The starting design is a 94-residue minibinder, mostly helical with a short strand near its N-terminus, and its target is a porin from a Myxococcales bacterium. Nothing here is measured in a lab: a model predicts every structure and judges every effect.

Target: MTIAGVASGSGTDIPADNWRPTADVGYAVSMGEMRGKINTATVQLKLEYANDVRSSAGTIAIGNTISANGMLDPTTTTDISTLRAYRFWRPVWNIIGDGTNLACCAVGGAVAVFKA

Starting design: GKLIYAVMYNKPIPKELLEQLSEKDRKNLERGHRYGSDVFYEEESEEERERIVKEFFNATPEERRKLRKKRNKKYRKIRKKRGYSDEEIKELLD

Structure prediction before any mutation:
């Protein structure tokens, strides 16, 4: 999957998959990889949640940050039980640029979501 | 806990993005995209990918090494089919 953004600070959230109905979720594990980095770029896997798919209620970071080409080992568990309060969730890639240049890279990875 | 959801991220590069890049940056990004995650791979059904992710995240470190080796062998075959040379494949796996 290829992602791009310019914004510094909080960056830009890019949907990685479709919105899903929330189930009885407990924790997530993930792994991530960055390749072909163009300009300054930092990426992180997050889970986005909402009660209305047009109005994001927030995100939970589930991946480690990646600022250089390479593959990270799988994360430890992240508590995502907060998602139970919301109707929908989806994985997103966050990308942080320098505010001026187009940050761009190919990202790969996997997400697994478990009941507690 | 019981697995509820698993996904692997492997989608084509948007053409609009490629049009914004210099030739040098486009070639770098296309190479990086083809290099992709060497653990999780395209050309499998969604169900097969979910099974592989579950197996990988539940595995011991030794089992993960064996799974990566098996995936690299399958990945080498796919890359030959896509026209990678043996030396490009070695470079990507090393």
């Amino acid at each position: 999957m290829t992602i791009a953004g310019v914004a510094s600070g909080s960056g830009t959230d890019i949907p990685a998959d479709n919105w899903r109905p929330t189930a009885d979720v407990g924790y997530a594990v993930s792994m991530g990889e960055m390749r072909g980095k163009i300009n300054t770029a930092t990426v992180q896997l997050k889970l986005e949640y909402a009660n209305d798919v047009r109005s994001s209620a927030g995100t939970i970071a589930i991946g480690n940050t990646i600022s250089a080409n390479g593959m990270l080992d799988p994360t430890t568990t992240t508590d995502i039980s907060t998602l139970r309060a919301y109707r929908f969730w989806r994985p997103v890639w966050n990308i942080i640029g320098d505010g001026t240049n187009l940050a761009c890279c190919a990202v790969g990875g996997a997400v697994a979501v478990f009941k507690a | 806990g019981k697995l509820i959801y698993a996904v692997m991220y492997n989608k084509p590069i948007p053409k609009e993005l490629l049009e914004q890049l210099s030739e040098k940056d486009r070639k770098n990004l296309e190479r990086g995209h083809r290099y992709g995650s060497d653990v999780f791979y395209e050309e499998e059904s969604e169900e097969e990918r979910e099974r592989i992710v579950k197996e990988f995240f539940n595995a011991t470190p030794e089992e993960r090494r064996k799974l990566r080796k098996k995936r690299n062998k399958k990945y080498r075959k796919i890359r030959k089919k896509r026209g990678y040379s043996d030396e490009e494949i070695k470079e990507l796996l090393d």

The binder initially sits on a small patch. From helix 3, V53 rests on target A110, F56 on target M31 and P74, and F57 on target V29, S30, M31 and P74. R68 in helix 4 adds a salt bridge to target D73. Below, residues are the binder's unless marked as the target's.

## Variant 1: positions 7, 17 and 40

The swaps are V to I at position 7 in the strand, L to A at 17 in helix 1, and F to A at 40 in helix 2. None of the old residues has a lasting target contact. The variant underperforms the start in silico, and the model cannot place it reliably. Two large hydrophobic side chains shrink to methyl groups, which might loosen the fold, but the contacts offer no explanation.

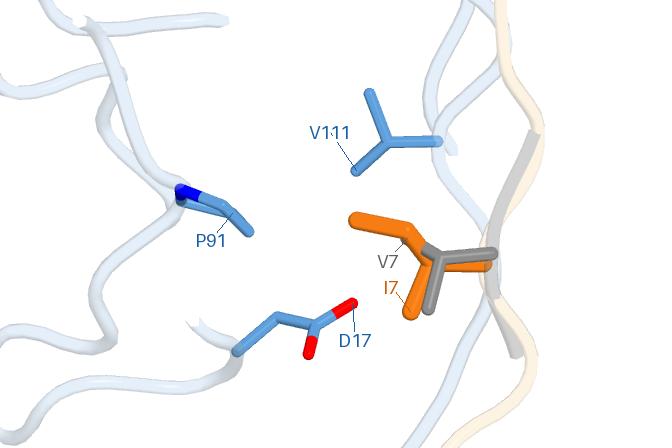
V to I at position 7 near target D17, P91 and V111, with the old side chain gray, the new one orange and target residues blue. Here and below, any dashes link polar atoms that lie close in one sampled model; the text goes by what most predictions agree on, which may be fewer bonds.

## Variant 2: positions 20, 21 and 64

This variant changes Q to F at position 20 in helix 1, L to W at 21 in the following loop, and R to F at 64 in helix 4. Only R64 reaches the target, grazing its P74. The set is predicted to be harmful, and no dependable binding mode emerges. Three new aromatic side chains may be hard to accommodate, though none can be singled out.

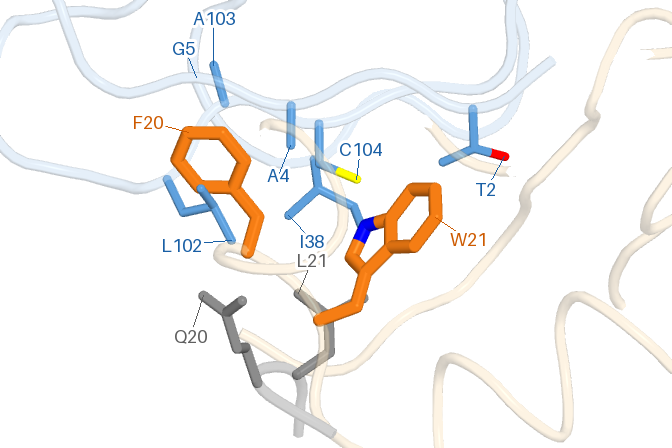
L to W at 21 and Q to F at 20, overlaid on the earlier pose near target T2, I38, L102 and C104.

## Variant 3: position 28

The only swap is N to Y at position 28, where the asparagine in helix 2 brushes target I38. It is predicted to be very harmful. The binder's placement becomes uncertain, and this time one residue is responsible. A bulky, rigid ring may fit poorly beside target I38.

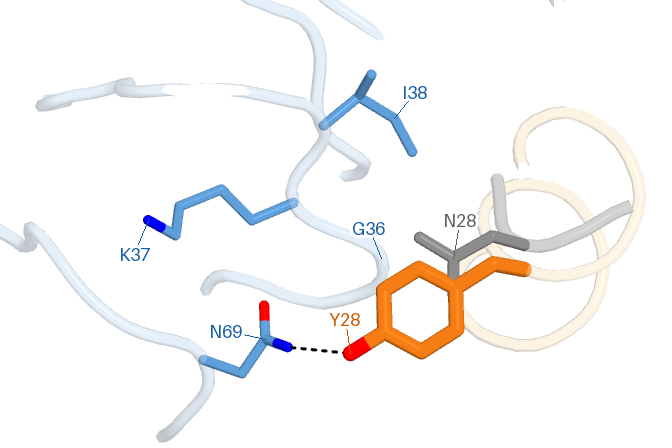
N to Y at 28 beside target G36, K37, I38 and N69.

## Variant 4: positions 4, 28 and 36

Here the swaps are I to K at position 4 in the strand, plus N to E at 28 and G to L at 36 in helix 2. N28 lightly contacts target I38, while I4 and G36 have no regular partner. In silico this outperforms the start by a wide margin, and all three swaps enter the working design.

The pose shifts. L36 nestles against target E33, R35, A106 and V107, E28 lies along target G36 and I38, and K4 just reaches target R20. L17 and Q20 also meet target L102, and Y35 hydrogen-bonds to target R35. Leucine is a plausible contributor, since it favors a helix more than glycine does and supplies a nonpolar side chain to bury, but its effect is not isolated.

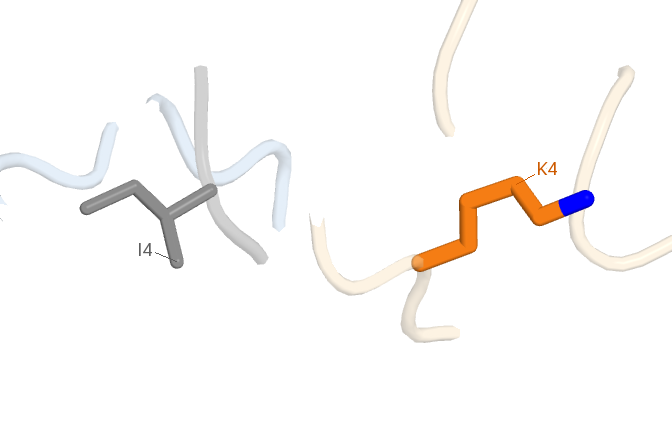
I to K at 4, with the earlier binder overlaid on the new pose and no target residue near enough to appear.

## Variant 5: positions 50, 54 and 68

The swaps are E to D at position 50 and K to R at 54 in helix 3, with R to D at 68. E50 and K54 both lean on target A112, and K54 also on target F114. R68 lies against target M71, hydrogen-bonds to its backbone and pairs with target D73.

The variant underperforms the working design in silico. The binder moves, D50 and R54 lose contact, and D68 only skims target M71. Replacing a positive charge with a negative one near target D73 is a likely cost, although the two conservative swaps lose contacts too.

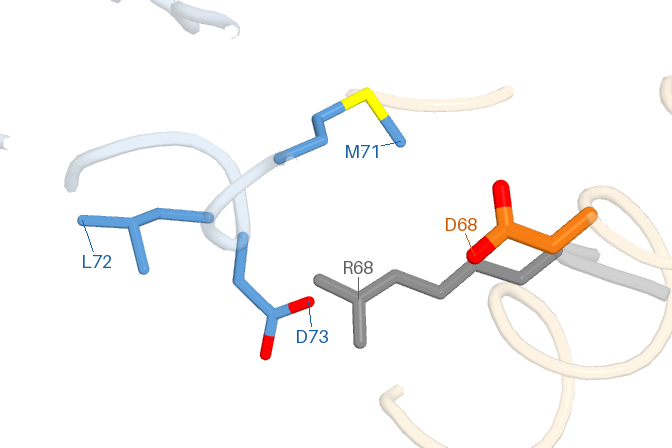
R to D at 68 beside target M71, L72 and D73.

## Variant 6: positions 7, 25 and 56

Next come V to L at position 7, D to T at 25 and F to I at 56. V7 has no persistent contact, D25 in helix 2 sits against target I38, and F56 covers target M31, M71 and P74. The prediction is strongly harmful, with no trustworthy pose. Isoleucine may be unable to span the nonpolar patch as a phenyl ring does, and both it and threonine are beta-branched, which helices tend to disfavor.

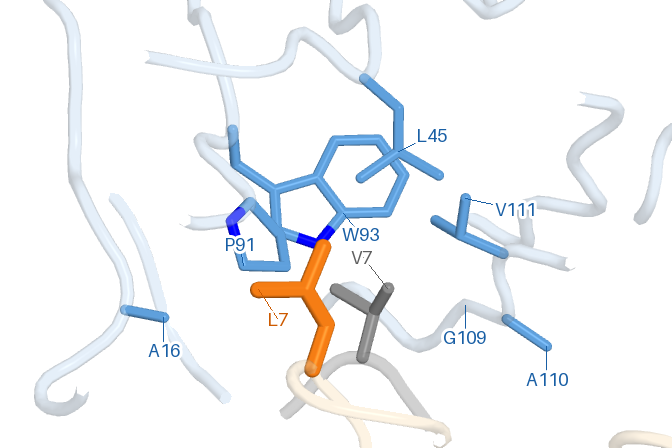
V to L at 7, with target residues including P91, W93 and V111.

## Variant 7: positions 14, 28 and 68

This one has P to N at loop position 14, E to Q at 28 and R to Y at 68. P14 is free of the target, E28 touches target G36 and I38, and R68 holds target M71 and D73. The combination is predicted to be harmful.

In a shifted pose, N14 stays free, and Q28 keeps its neighbors while adding a hydrogen bond to the target K37 backbone. Y68 still touches target M71 but makes neither of arginine's polar links. That loss may outweigh the gains, which include L3 meeting target A112 and F114.

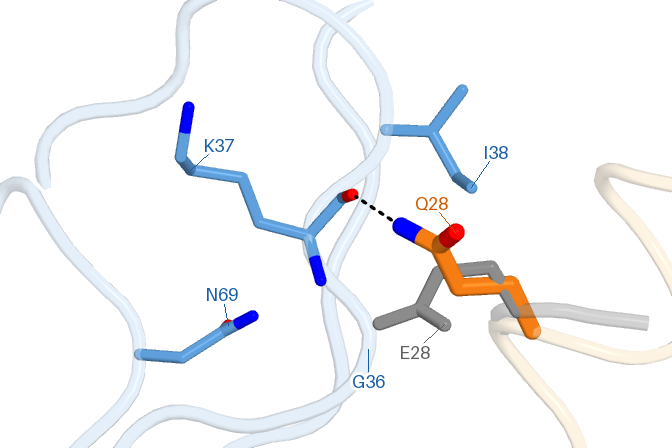
E to Q at 28 beside target G36, K37, I38 and N69.

## Variant 8: position 8

The swap is M to P at position 8, a loop residue just past the strand that rests against target M1. It is predicted to be helpful and joins the working design.

P8 itself makes less contact with target M1. Elsewhere, E28 gains a hydrogen bond to target N69 and E50 one to the target V113 backbone, while F57 leaves target T76. The benefit may be indirect, with proline restricting the loop to a suitable shape.

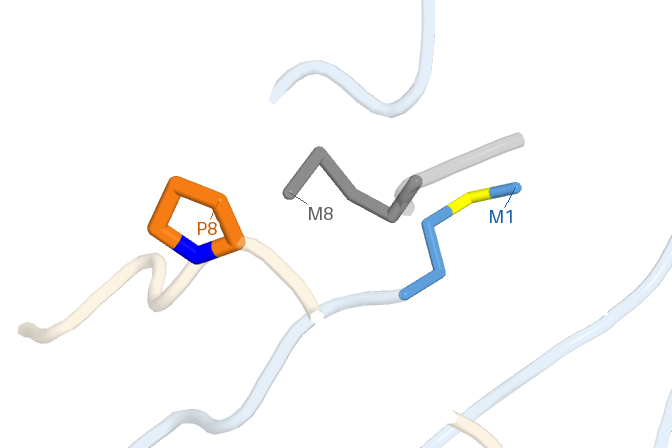
M to P at 8 beside target M1, with the earlier binder overlaid on the new pose.

## Variant 9: positions 35, 53 and 57

The swaps are Y to M at position 35, V to S at 53 and F to W at 57. Y35 hydrogen-bonds to target E33 and R35. V53 sits among target V29, S30, M31, P74, A110 and A112, and F57 contacts target V29, P74, T75 and T77.

This variant badly underperforms in silico. M35 still touches target R35 but lacks the hydrogen-bonding hydroxyl, S53 loses contact, and W57 lies on target A112 and F114 instead. A small polar serine probably suits valine's largely nonpolar site poorly, and tryptophan may be too large for phenylalanine's place.

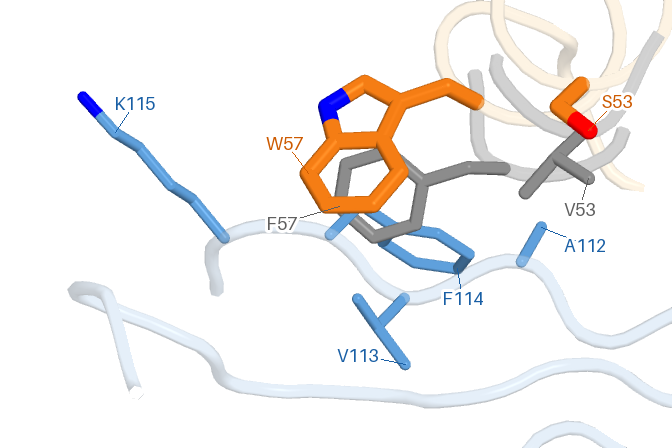
F to W at 57 and V to S at 53 near target A112, V113 and F114, with the earlier binder overlaid on the new pose.

## Variant 10: positions 3, 15 and 79

Here we have L to I at position 3, K to E at 15 in helix 1 and R to M at 79 in helix 4. L3, just before the strand, shares a backbone hydrogen bond with target V6, and the other two make no sustained contact. The variant outperforms the working design in silico, so all three swaps are kept.

I3 lightly touches target A4, G5, V6 and L102, while E15 and M79 remain uninvolved. The backbone of L92 gains a hydrogen bond to target R35, but Y35 loses its own, and E50 loses its bond to target V113. These trades do not clearly explain the gain.

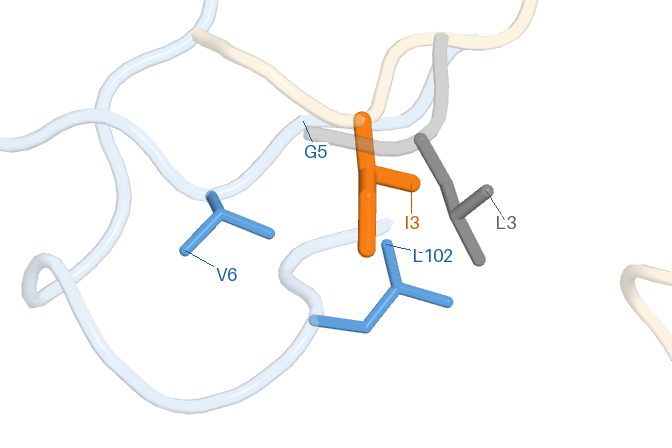
L to I at 3 near target G5, V6 and L102.

## Variant 11: positions 36, 52 and 64

The swaps are L to K at position 36, I to T at 52 and R to E at 64. L36 sits against target E33, R35, A106 and V107, and I52 grazes target M31. R64 lies along target D73 and hydrogen-bonds to the target P74 backbone.

The set is predicted to be severely harmful. The pose moves, K36 only brushes target G108 and G109, and T52 and E64 disengage. Lysine probably replaces leucine's packing poorly, and glutamate cannot donate arginine's hydrogen bond and may repel target D73.

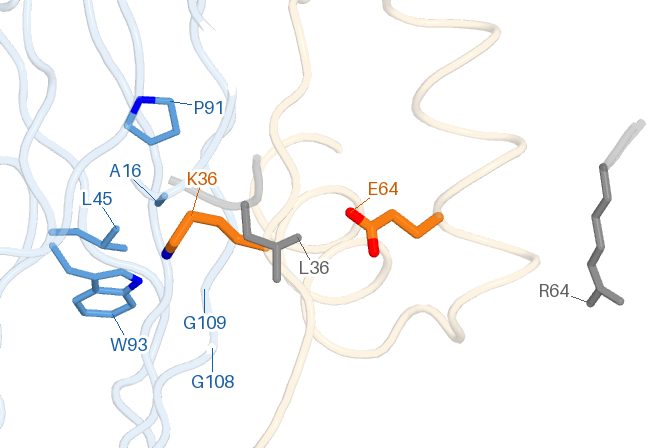
L to K at 36 and R to E at 64, with the earlier binder overlaid on the new pose and target residues including W93, G108 and G109.

## Variant 12: positions 28, 33 and 36

All three swaps fall in helix 2: E to Q at position 28, H to T at 33 and L to W at 36. E28 now only skims target G36, H33 touches and hydrogen-bonds to target T2, and L36 occupies its site by target A106 and V107. The variant falls far short in silico, and the model finds no convincing placement. Threonine may be too short to reach target T2, and tryptophan may overfill the leucine site.

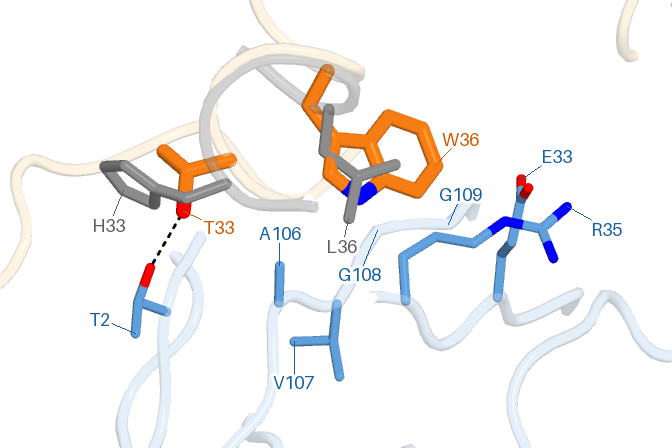
L to W at 36 and H to T at 33 among target T2, E33, R35, A106 and V107.

## Variant 13: positions 36, 40 and 92

This variant carries L to K at position 36, F to R at 40 and L to R at 92 in helix 5. L36 contacts target E33, R35, A106 and V107, F40 covers target G108 and G109, and the L92 backbone bonds to target R35.

Together they are predicted to be very harmful. K36 forms a salt bridge with target E33 but gives up leucine's other partners, R40 loses contact, and R92 hardly reaches target R35. One new charge pair apparently cannot repay the lost packing.

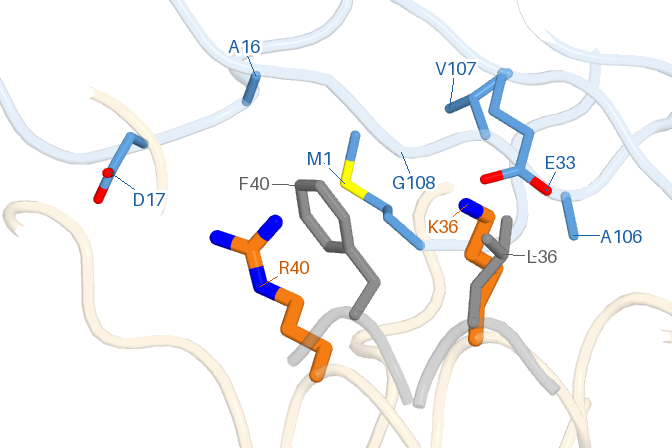
L to K at 36 and F to R at 40 near target E33, A106, V107 and G108.

## Variant 14: position 64

The single swap is R to Y at position 64, where arginine lies along target D73 and bonds to the target P74 backbone. It underperforms heavily in silico.

Y64 does hydrogen-bond to target D73 and touch target P74. However, V53 loses target P74, K54 loses target A112 and F56 loses target M71. The rigid, neutral ring seems to disturb how helix 3 sits, whereas flexible, positive arginine suits this spot beside an aspartate.

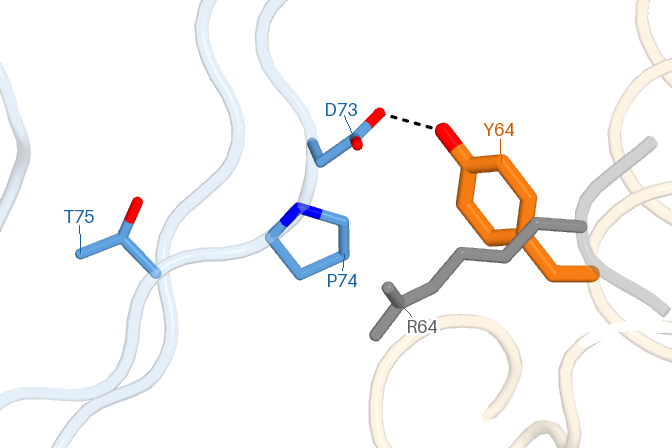
R to Y at 64 beside target D73, P74 and T75.

## Variant 15: positions 5, 40 and 68

The swaps are Y to R at position 5, F to D at 40 and R to V at 68. Y5 in the strand contacts target A4 and pairs with its backbone, F40 covers target G108 and G109, and R68 holds target M71 and D73.

The predicted harm is large. R5 keeps the backbone bond but not the packing, and D40 and V68 both lose contact. Glycines leave a flat surface that probably suits a ring better than a charge, and valine has neither arginine's reach nor its charge.

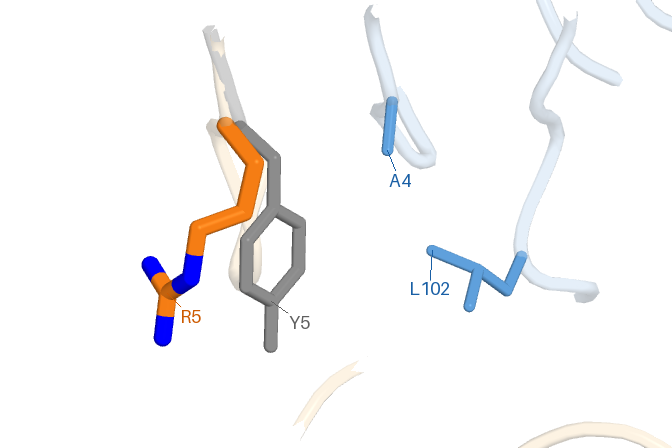
Y to R at 5 near target A4 and L102.

## Variant 16: position 34

The swap is R to K at position 34, a helix 2 residue with no stable target contact. It is predicted to be harmless, with essentially no change, and the working design keeps arginine. K34 also stays clear of the target and preserves the charge, which probably explains the tolerance.

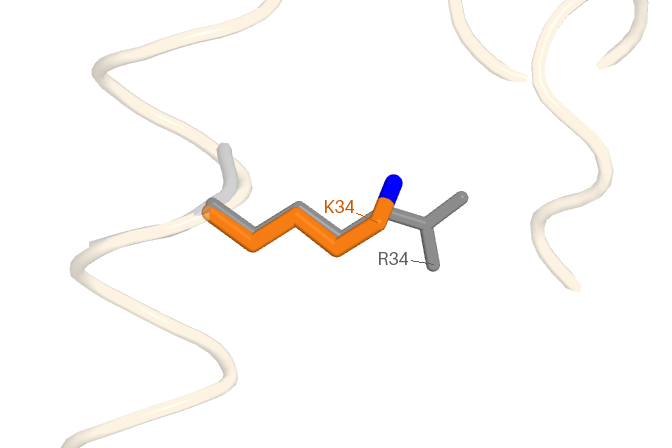
R to K at 34, with no target residue near enough to appear.

## The resulting design

The best design overall is variant 10, which far outperforms the start in silico and has a confidently predicted interface. It carries I3, K4, P8, E15, E28, L36 and M79.

Final design: GKIKYAVPYNKPIPEELLEQLSEKDRKELERGHRYLSDVFYEEESEEERERIVKEFFNATPEERRKLRKKRNKKYRKIMKKRGYSDEEIKELLD

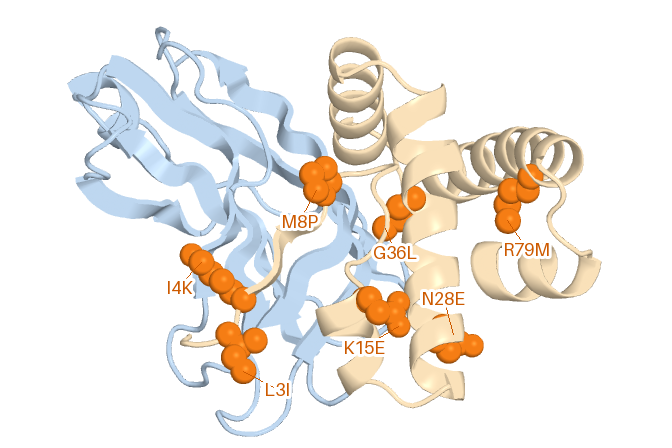
The whole final complex, with the target pale blue, the binder pale orange and side chains that differ from the start as orange spheres.

## What this target wants

The predictions favor nonpolar side chains of the right size at the center of the interface: V53, F56 and F57 around target V29, M31 and P74, L36 by target A106 and V107, and F40 over target G108 and G109. Around these, they favor long, positive hydrogen-bond donors at 64 and 68 beside target D73, with R71 pairing with target E33. H33 and Y35 supply hydrogen bonds to target T2 and E33. The strand pairs its backbone with target A4 and T2 through Y5 and V7, and proline is favored just after it.

The computed results argue against charges at 36 or 40, tryptophan at 36, a polar residue at 53 and replacing arginine at 64 or 68. Most of that evidence comes from combined swaps. The cleanest warnings are against tyrosine at 64 and, in the starting design, tyrosine at 28.